An antibody Fv against a HicB family antitoxin

The target was a HicB family antitoxin from a toxin-antitoxin system of Idiomarinaceae, possibly a single domain of the protein.

Its sequence: MSQKLLRHRGYQGTVEVDFDKSCLYGKVLFIKSLITYAGATPDELKASFEQEVDEYIADCEAFNVEPEKPFSGTFQIRCSAELHKELSSEALNAGVSFNKYVVALLEQGTREQ

The starting Fv: VH: QVQLVQSGAEVKKPGASVKVSCKASGYISLSVSLHWVRQAPGQGLEWMGYIQPLDGGTKYAQNFQDRVTMTRDTSISTAYMELSRLRSDDTAVYYCARGGLIPGVDAFAYWGQGTTVTVSS VL: DIVMSQSPSSLSASVGDRVTITCKSSQSLYDSEYKINYLAWYQQKPGKSPKLLIYWASRHMSGVPDRFSGSGSGTDFTLTISSLQPEDFATYYCQQTYSGTTFGQGTKLEIK

Co-folded model of the target and the binder:
């Protein structure tokens, strides 16, 4: 069963319990910046998360930097030479770019799960 | 937008203590250290230390190590700096200041309005 | 602790002048892994809180006029105002954030 994540303005965050302090806490996922939040109740936790994300975005504007996006859409894969050759040949046969062909296969594969 | 609002001016005698508050006008970020900086009349900026709101961890400048205590109460979005055994040369404006949520940037983009502390014999 | 030395301590200039303020650290502020110098510049007007102008030696905060520029690396850093305006008369501080934090002693920029 998937753990529920908090979501705000394209960012996701965890929900954890601190039994020693009787509170909830978490951190924003999939970015290098360490952004944490806490609350005594689920509603307070959600408000804290949303405020931390809003402050992060405001800080990025003040410091004249682009906010980190959790998912850029660009990543690197290493595979066998045989697979690389097969994908390249199949893209040529399909009349599309290598990137477009590989993306189509990945989209199909993630839908079939 | 979040603002840092400090407590009002204080007049103290030598040997007393002062406790200055710094309240975030919404929510105090748990991810960003809150710093204290003072400025004596006609003098430059002197860093005193910081507190991390998440766990209450502190680091103090060597000159203040034995006289300063920084605390926070996250439930009211407020940090405190207490300076004990006051001397006349502790007369200064005391600022709270916040760094940003940007990795590798530790400069202070947000400052409180300052709290004037006067120590007179 | 890293000692920060500013020069000059004070400076008189006229509107339209080019002004240069220097800041020297007792040890290098350069991080070779990230290729960043941990040096910031602040402006402070009488009775006001400091305002951050430049971080990482040369990066402008949002809304800082182009006439302000920061340069330098390692131990030697410069803040330049290319054409001084009436609102630029203030005290300027450098700050290192490489190891802990320390401020320079300040440079007071006065109208001639």

The site combined a loop and strand, from target Lys32 to Ala38, with a helix carrying the acidic Glu52, Glu55 and Asp59 and the aromatic Phe63. Numbering ran sequentially along each chain, without an antibody scheme. Every structure and outcome was computed, with a score of the predicted interface, rather than an assay, deciding each comparison.

The first mutant carried heavy L101I. In CDR-H3, the leucine had rested against target Glu55 and Tyr56, its backbone hydrogen-bonded to Asp59. The modelled interface improved, making this the running best. Isoleucine kept those contacts and also reached target Ile35, although heavy Ser31 lost a hydrogen bond to target Thr36. Moving the side chain's branch point probably gave a closer hydrophobic fit.

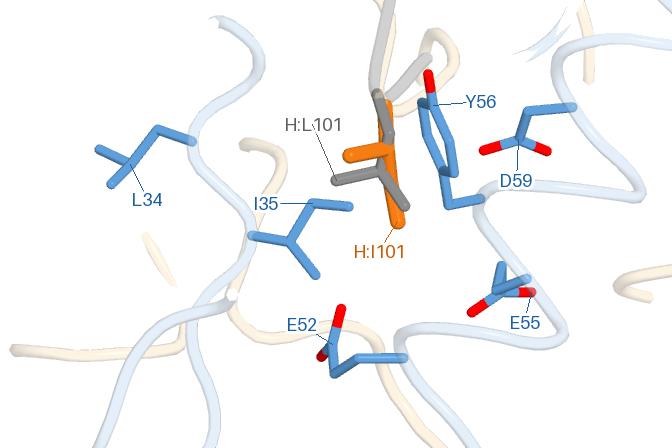
Heavy L101I is shown near target Ile35, Glu55 and Tyr56, with the old side chain gray, the new one orange and target residues blue. Only one of the repeated predictions is pictured each time, with dashes for its possible hydrogen bonds; a bond that most other predictions lack is treated as absent in the text.

Next came heavy R98Y/A107L. The arginine had formed salt bridges with target Glu55 and Asp59, while the alanine only grazed Phe63. This mutant scored far below the running best. It could not be placed reliably on the target, but removing a positive charge from between two carboxylates was a plausible cause.

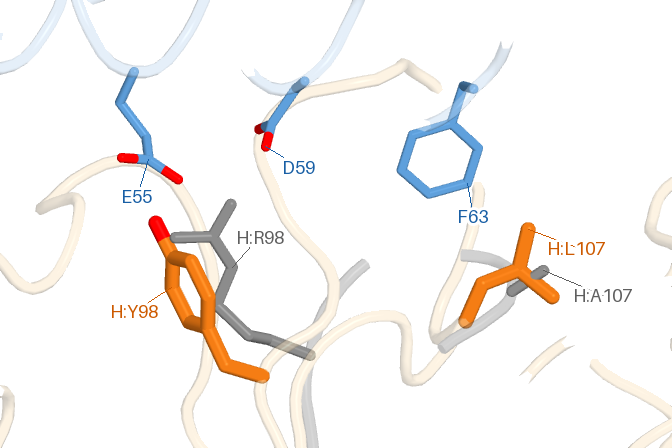
Heavy R98Y/A107L is shown with target Glu55, Asp59 and Phe63.

Heavy R98N/A109I replaced the same arginine along with an alanine that lay against target Phe63. The predicted effect was strongly negative, again with no dependable pose. Neither asparagine nor tyrosine could supply the salt bridges, which suggested a shared cause, though neither substitution was tried alone.

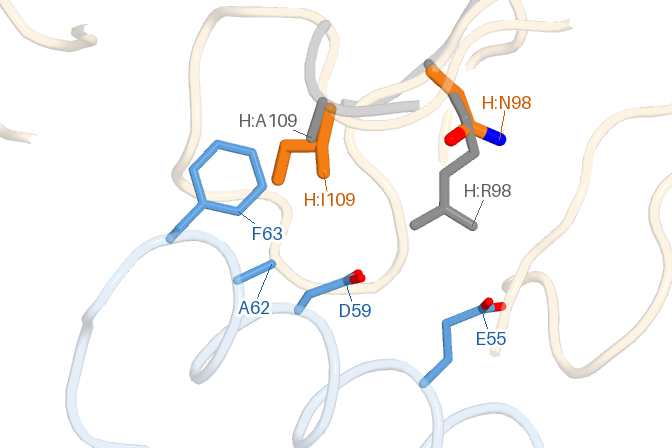
Heavy R98N/A109I is laid onto the earlier design's pose beside target Glu55, Asp59 and Phe63.

Heavy I101T/light S62D changed the isoleucine touching target Ile35, Glu55 and Tyr56, and a serine held backbone to backbone with target Ala62. The pair was inferior by the score, and its placement was uncertain. Threonine may have offered too little hydrophobic surface, or aspartate may have been repelled by the acidic helix.

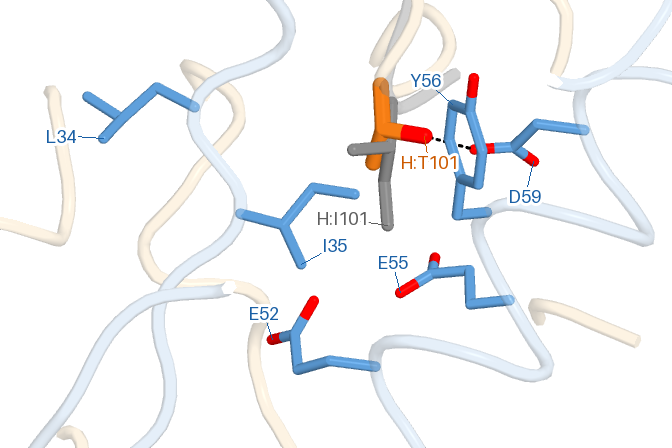
Heavy I101T appears with target Ile35, Glu55 and Tyr56.

In heavy S31H/I102E, the serine had hydrogen-bonded to target Glu52 and the Thr36 backbone, and the isoleucine had covered target Asp59, Cys60 and Phe63. The modelled interface deteriorated sharply, leaving no trustworthy contacts to inspect. Glutamate beside target Asp59 would invite repulsion, and histidine might have crowded the serine's niche.

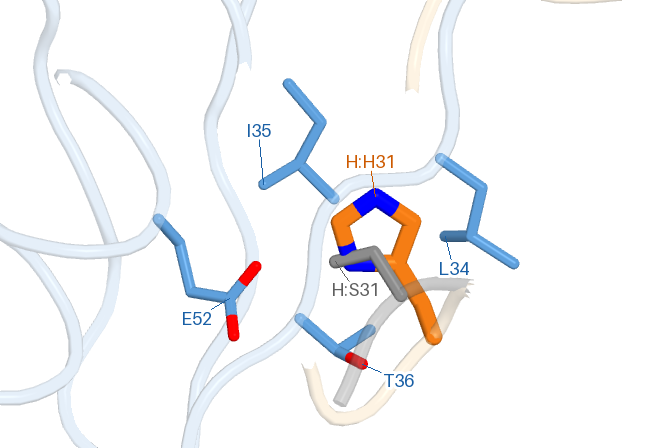
Heavy S31H appears with target Ile35, Thr36 and Glu52.

Heavy G100F put an aromatic ring where glycine had only brushed target Asp59 and Phe63. It was expected to hurt greatly. No clear pose emerged, but so large a side chain probably did not fit there.

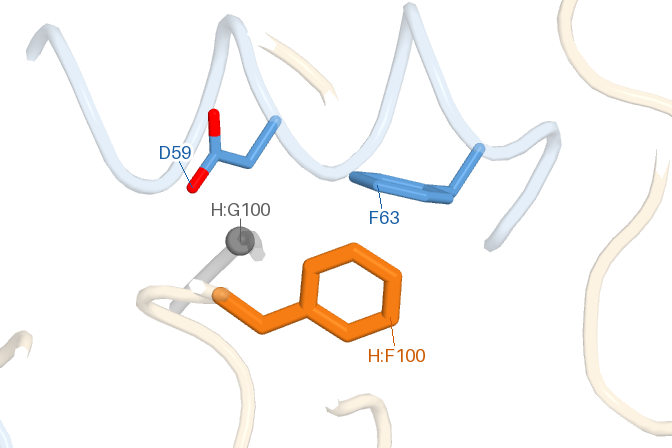
Heavy G100F is drawn beside target Asp59 and Phe63.

Heavy G100S gave that same lightly touching glycine a small polar side chain. It scored below the running best. Serine met target Phe63 and heavy Ile102 reached target Val65, but heavy Tyr110 lost its packing against target Asp59. That loss, or the cost of burying a hydroxyl, may have outweighed the gains.

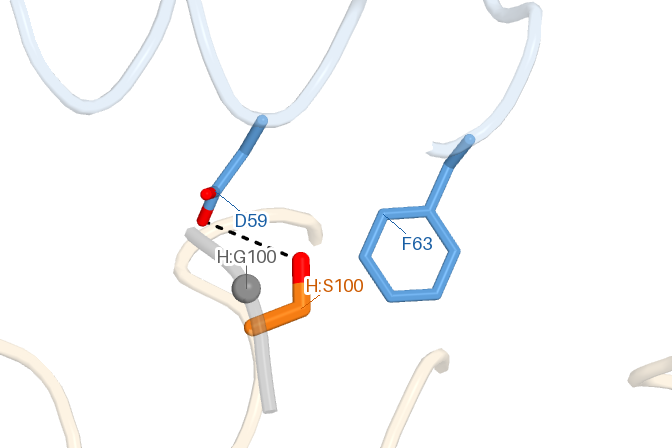
Heavy G100S is drawn beside target Asp59 and Phe63.

Heavy Y110H/light M61W altered a tyrosine hydrogen-bonded to target Asp59 and a methionine lying over target Ala62 and Phe63. By the score, this mutant was far inferior. Its pose was unresolved; the shorter histidine might have missed the aspartate, or rigid tryptophan might have clashed where flexible methionine fitted.

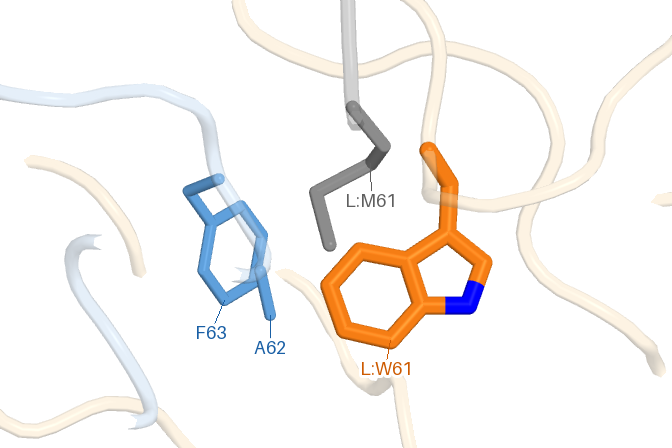
Light M61W is shown with target Ala62 and Phe63.

Then came heavy L30I/light Y55I. The leucine had leaned on target Tyr37 and Ala38, and the framework tyrosine had both touched target Phe63 and hydrogen-bonded to its backbone. The predicted effect was large and negative, with no reliable structure. Isoleucine could not replace the tyrosine's hydroxyl, and branching nearer the backbone at heavy position 30 may also have mattered.

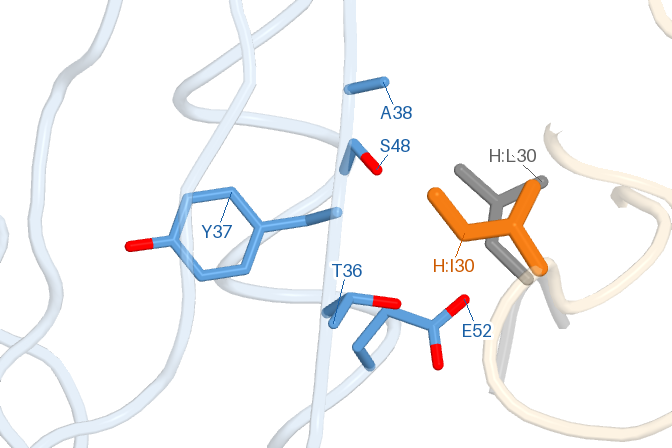
Heavy L30I is shown with target Thr36, Tyr37 and Ala38.

Heavy L54F/P103H replaced a CDR-H2 leucine that skimmed target Thr36 and a CDR-H3 proline resting on target Ser33. The modelled interface improved greatly, and both substitutions joined the running best. Phenylalanine lay against target Tyr25 and Thr36, while histidine contacted target Lys32 and Ser33 and made a backbone hydrogen bond to the latter. Elsewhere, heavy Tyr27 reached target Glu55, and light Ser62 gained hydrogen bonds to the target backbone at Glu61 and Ala62. The larger side chains probably filled unused space, and removing proline freed a backbone amide, but their contributions could not be separated.

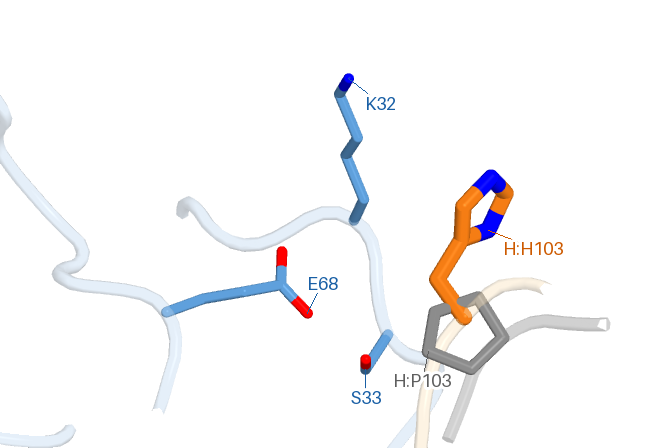
Heavy P103H appears with target Lys32, Ser33 and Glu68.

Heavy L30T/light Y55L returned to the leucine on target Tyr37 and Ala38 and the tyrosine on target Phe63. It scored far below the running best. Threonine made hydrogen bonds to target Thr36 but gave up the packing on the strand, while the new leucine still touched target Phe63 without bonding to its backbone. The added polar contacts apparently did not repay those losses.

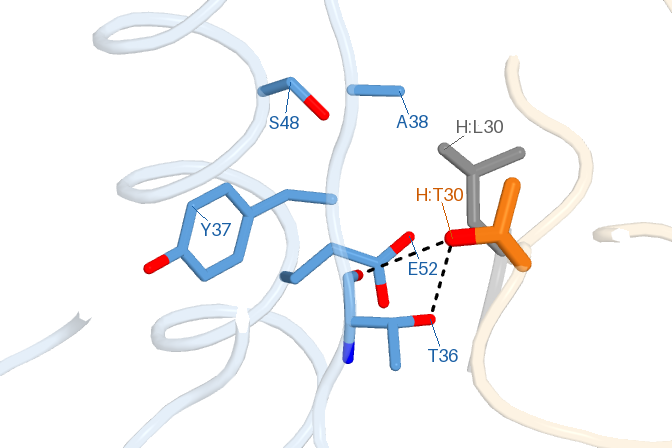
Heavy L30T appears with target Thr36, Tyr37 and Ala38.

Heavy S29H/S31Q exchanged two serines that hydrogen-bonded to target Glu52, the second also engaging Ile35 and the Thr36 backbone. The change was expected to hurt badly. The complex could not be modelled with confidence, though longer side chains may have been unable to keep such close hydrogen bonds.

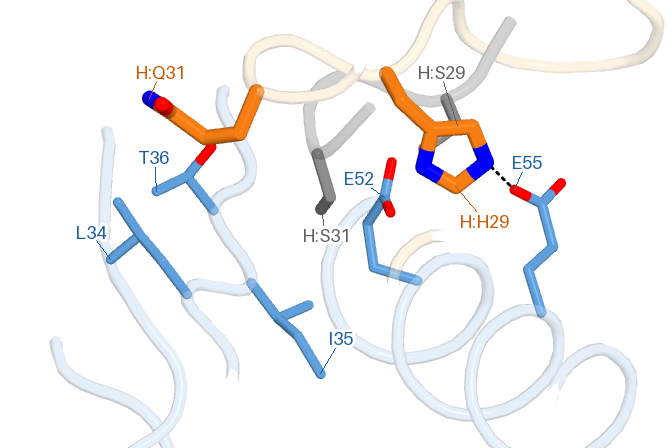
Heavy S29H/S31Q is drawn with target Ile35, Thr36 and Glu52.

In heavy V105K/light R59A, the valine had touched target Phe63, and the arginine had hydrogen-bonded to the backbone of target Asn64. The modelled interface deteriorated. Lysine reached both target Phe63 and Val65, whereas alanine made no lasting contact. The missing hydrogen bond, or a charge beside hydrophobic residues, could have been responsible.

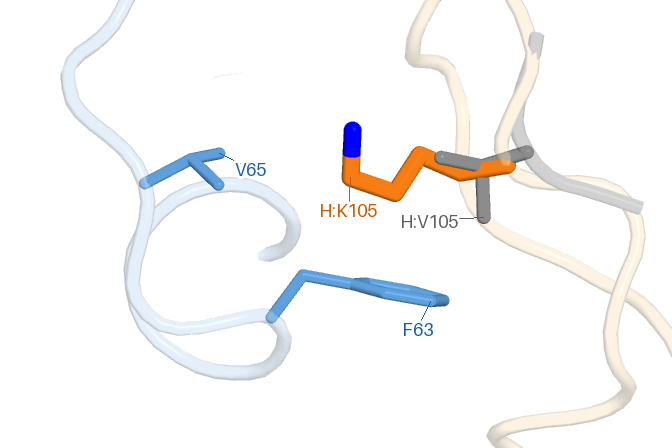
Heavy V105K is drawn with target Phe63 and Val65.

Heavy G99K/light Y55M changed a glycine in marginal contact with target Asp59 and Phe63, plus the tyrosine bonded to the Phe63 backbone. The predicted effect was negative. Lysine scarcely reached target Asp59, and methionine kept the Phe63 packing without the hydrogen bond. Heavy Ile101 lost target Ile35, although heavy Ile102 gained target Tyr56 and light Trp56 gained target Val65. The tyrosine's hydroxyl again seemed important, though it was never removed in isolation.

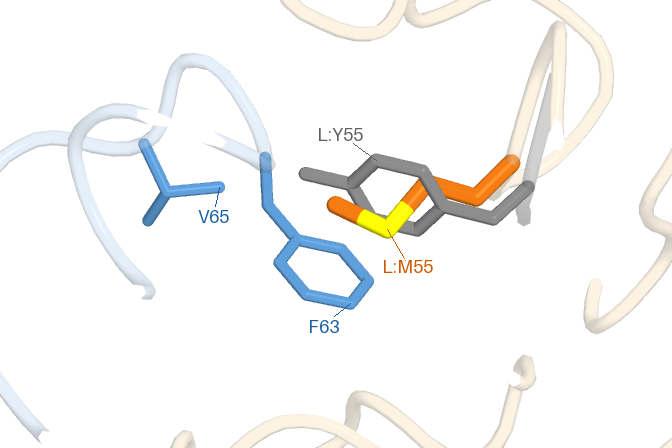
Light Y55M is shown beside target Phe63 and Val65.

Heavy G100P/A109G replaced the glycine at the edge of target Asp59 and Phe63 and the alanine against Phe63. This mutant was superior by the score and became the running best. Proline settled against both target residues, the new glycine hardly met Phe63, and heavy Tyr110 gained contact with that ring, while heavy Tyr27 lost target Glu55. Compact, nonpolar proline may have fitted where phenylalanine and serine had not, perhaps stiffening the loop, but it may also have needed the room left by A109G.

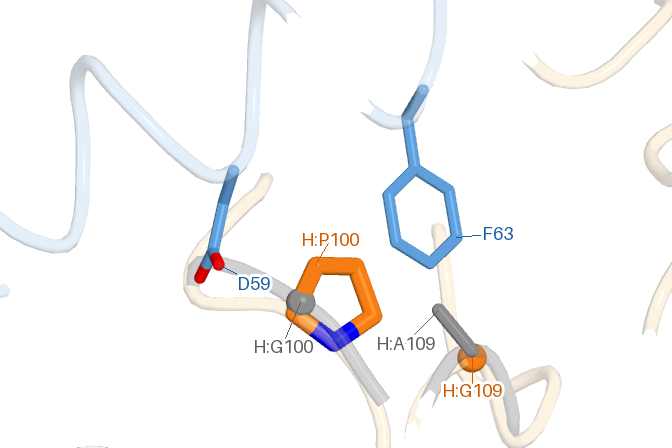
Heavy G100P/A109G is shown beside target Asp59 and Phe63.

The overall best design thus carried heavy L54F/G100P/L101I/P103H/A109G, with the light chain unchanged. It scored far above the start, and its interface was predicted with confidence.

Its sequence: VH: QVQLVQSGAEVKKPGASVKVSCKASGYISLSVSLHWVRQAPGQGLEWMGYIQPFDGGTKYAQNFQDRVTMTRDTSISTAYMELSRLRSDDTAVYYCARGPIIHGVDAFGYWGQGTTVTVSS VL: DIVMSQSPSSLSASVGDRVTITCKSSQSLYDSEYKINYLAWYQQKPGKSPKLLIYWASRHMSGVPDRFSGSGSGTDFTLTISSLQPEDFATYYCQQTYSGTTFGQGTKLEIK

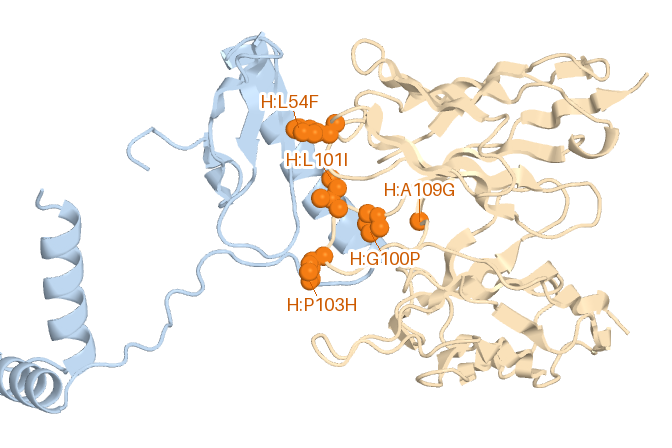
The whole final complex is shown with the target pale blue, the binder pale orange and side chains that differ from the start as orange spheres.

Along the target's acidic helix, the predictions favored complementary partners: arginine at heavy 98 for target Glu55 and Asp59, tyrosine at heavy 110 for Asp59, and small serines at heavy 29 and 31 for Glu52. Around target Phe63, they favored a largely hydrophobic enclosure of heavy Pro100, paired with Gly109, plus heavy Ile102 and Val105 and light Leu52, Met61 and Tyr55. Light Tyr55, Arg59 and Ser62 supplied hydrogen bonds to the nearby target backbone. Toward the target's loop and strand, they favored leucine at heavy 30, isoleucine at heavy 101, and heavy Phe54 together with His103.

With the caution that most substitutions came in pairs, the predictions argued against removing the salt-bridging arginine or the light Tyr55 hydroxyl, adding acids near the helix, enlarging the CDR-H1 serines, or putting a bulky or polar side chain at heavy 100. New contacts were generally not enough when they came at the cost of these established ones.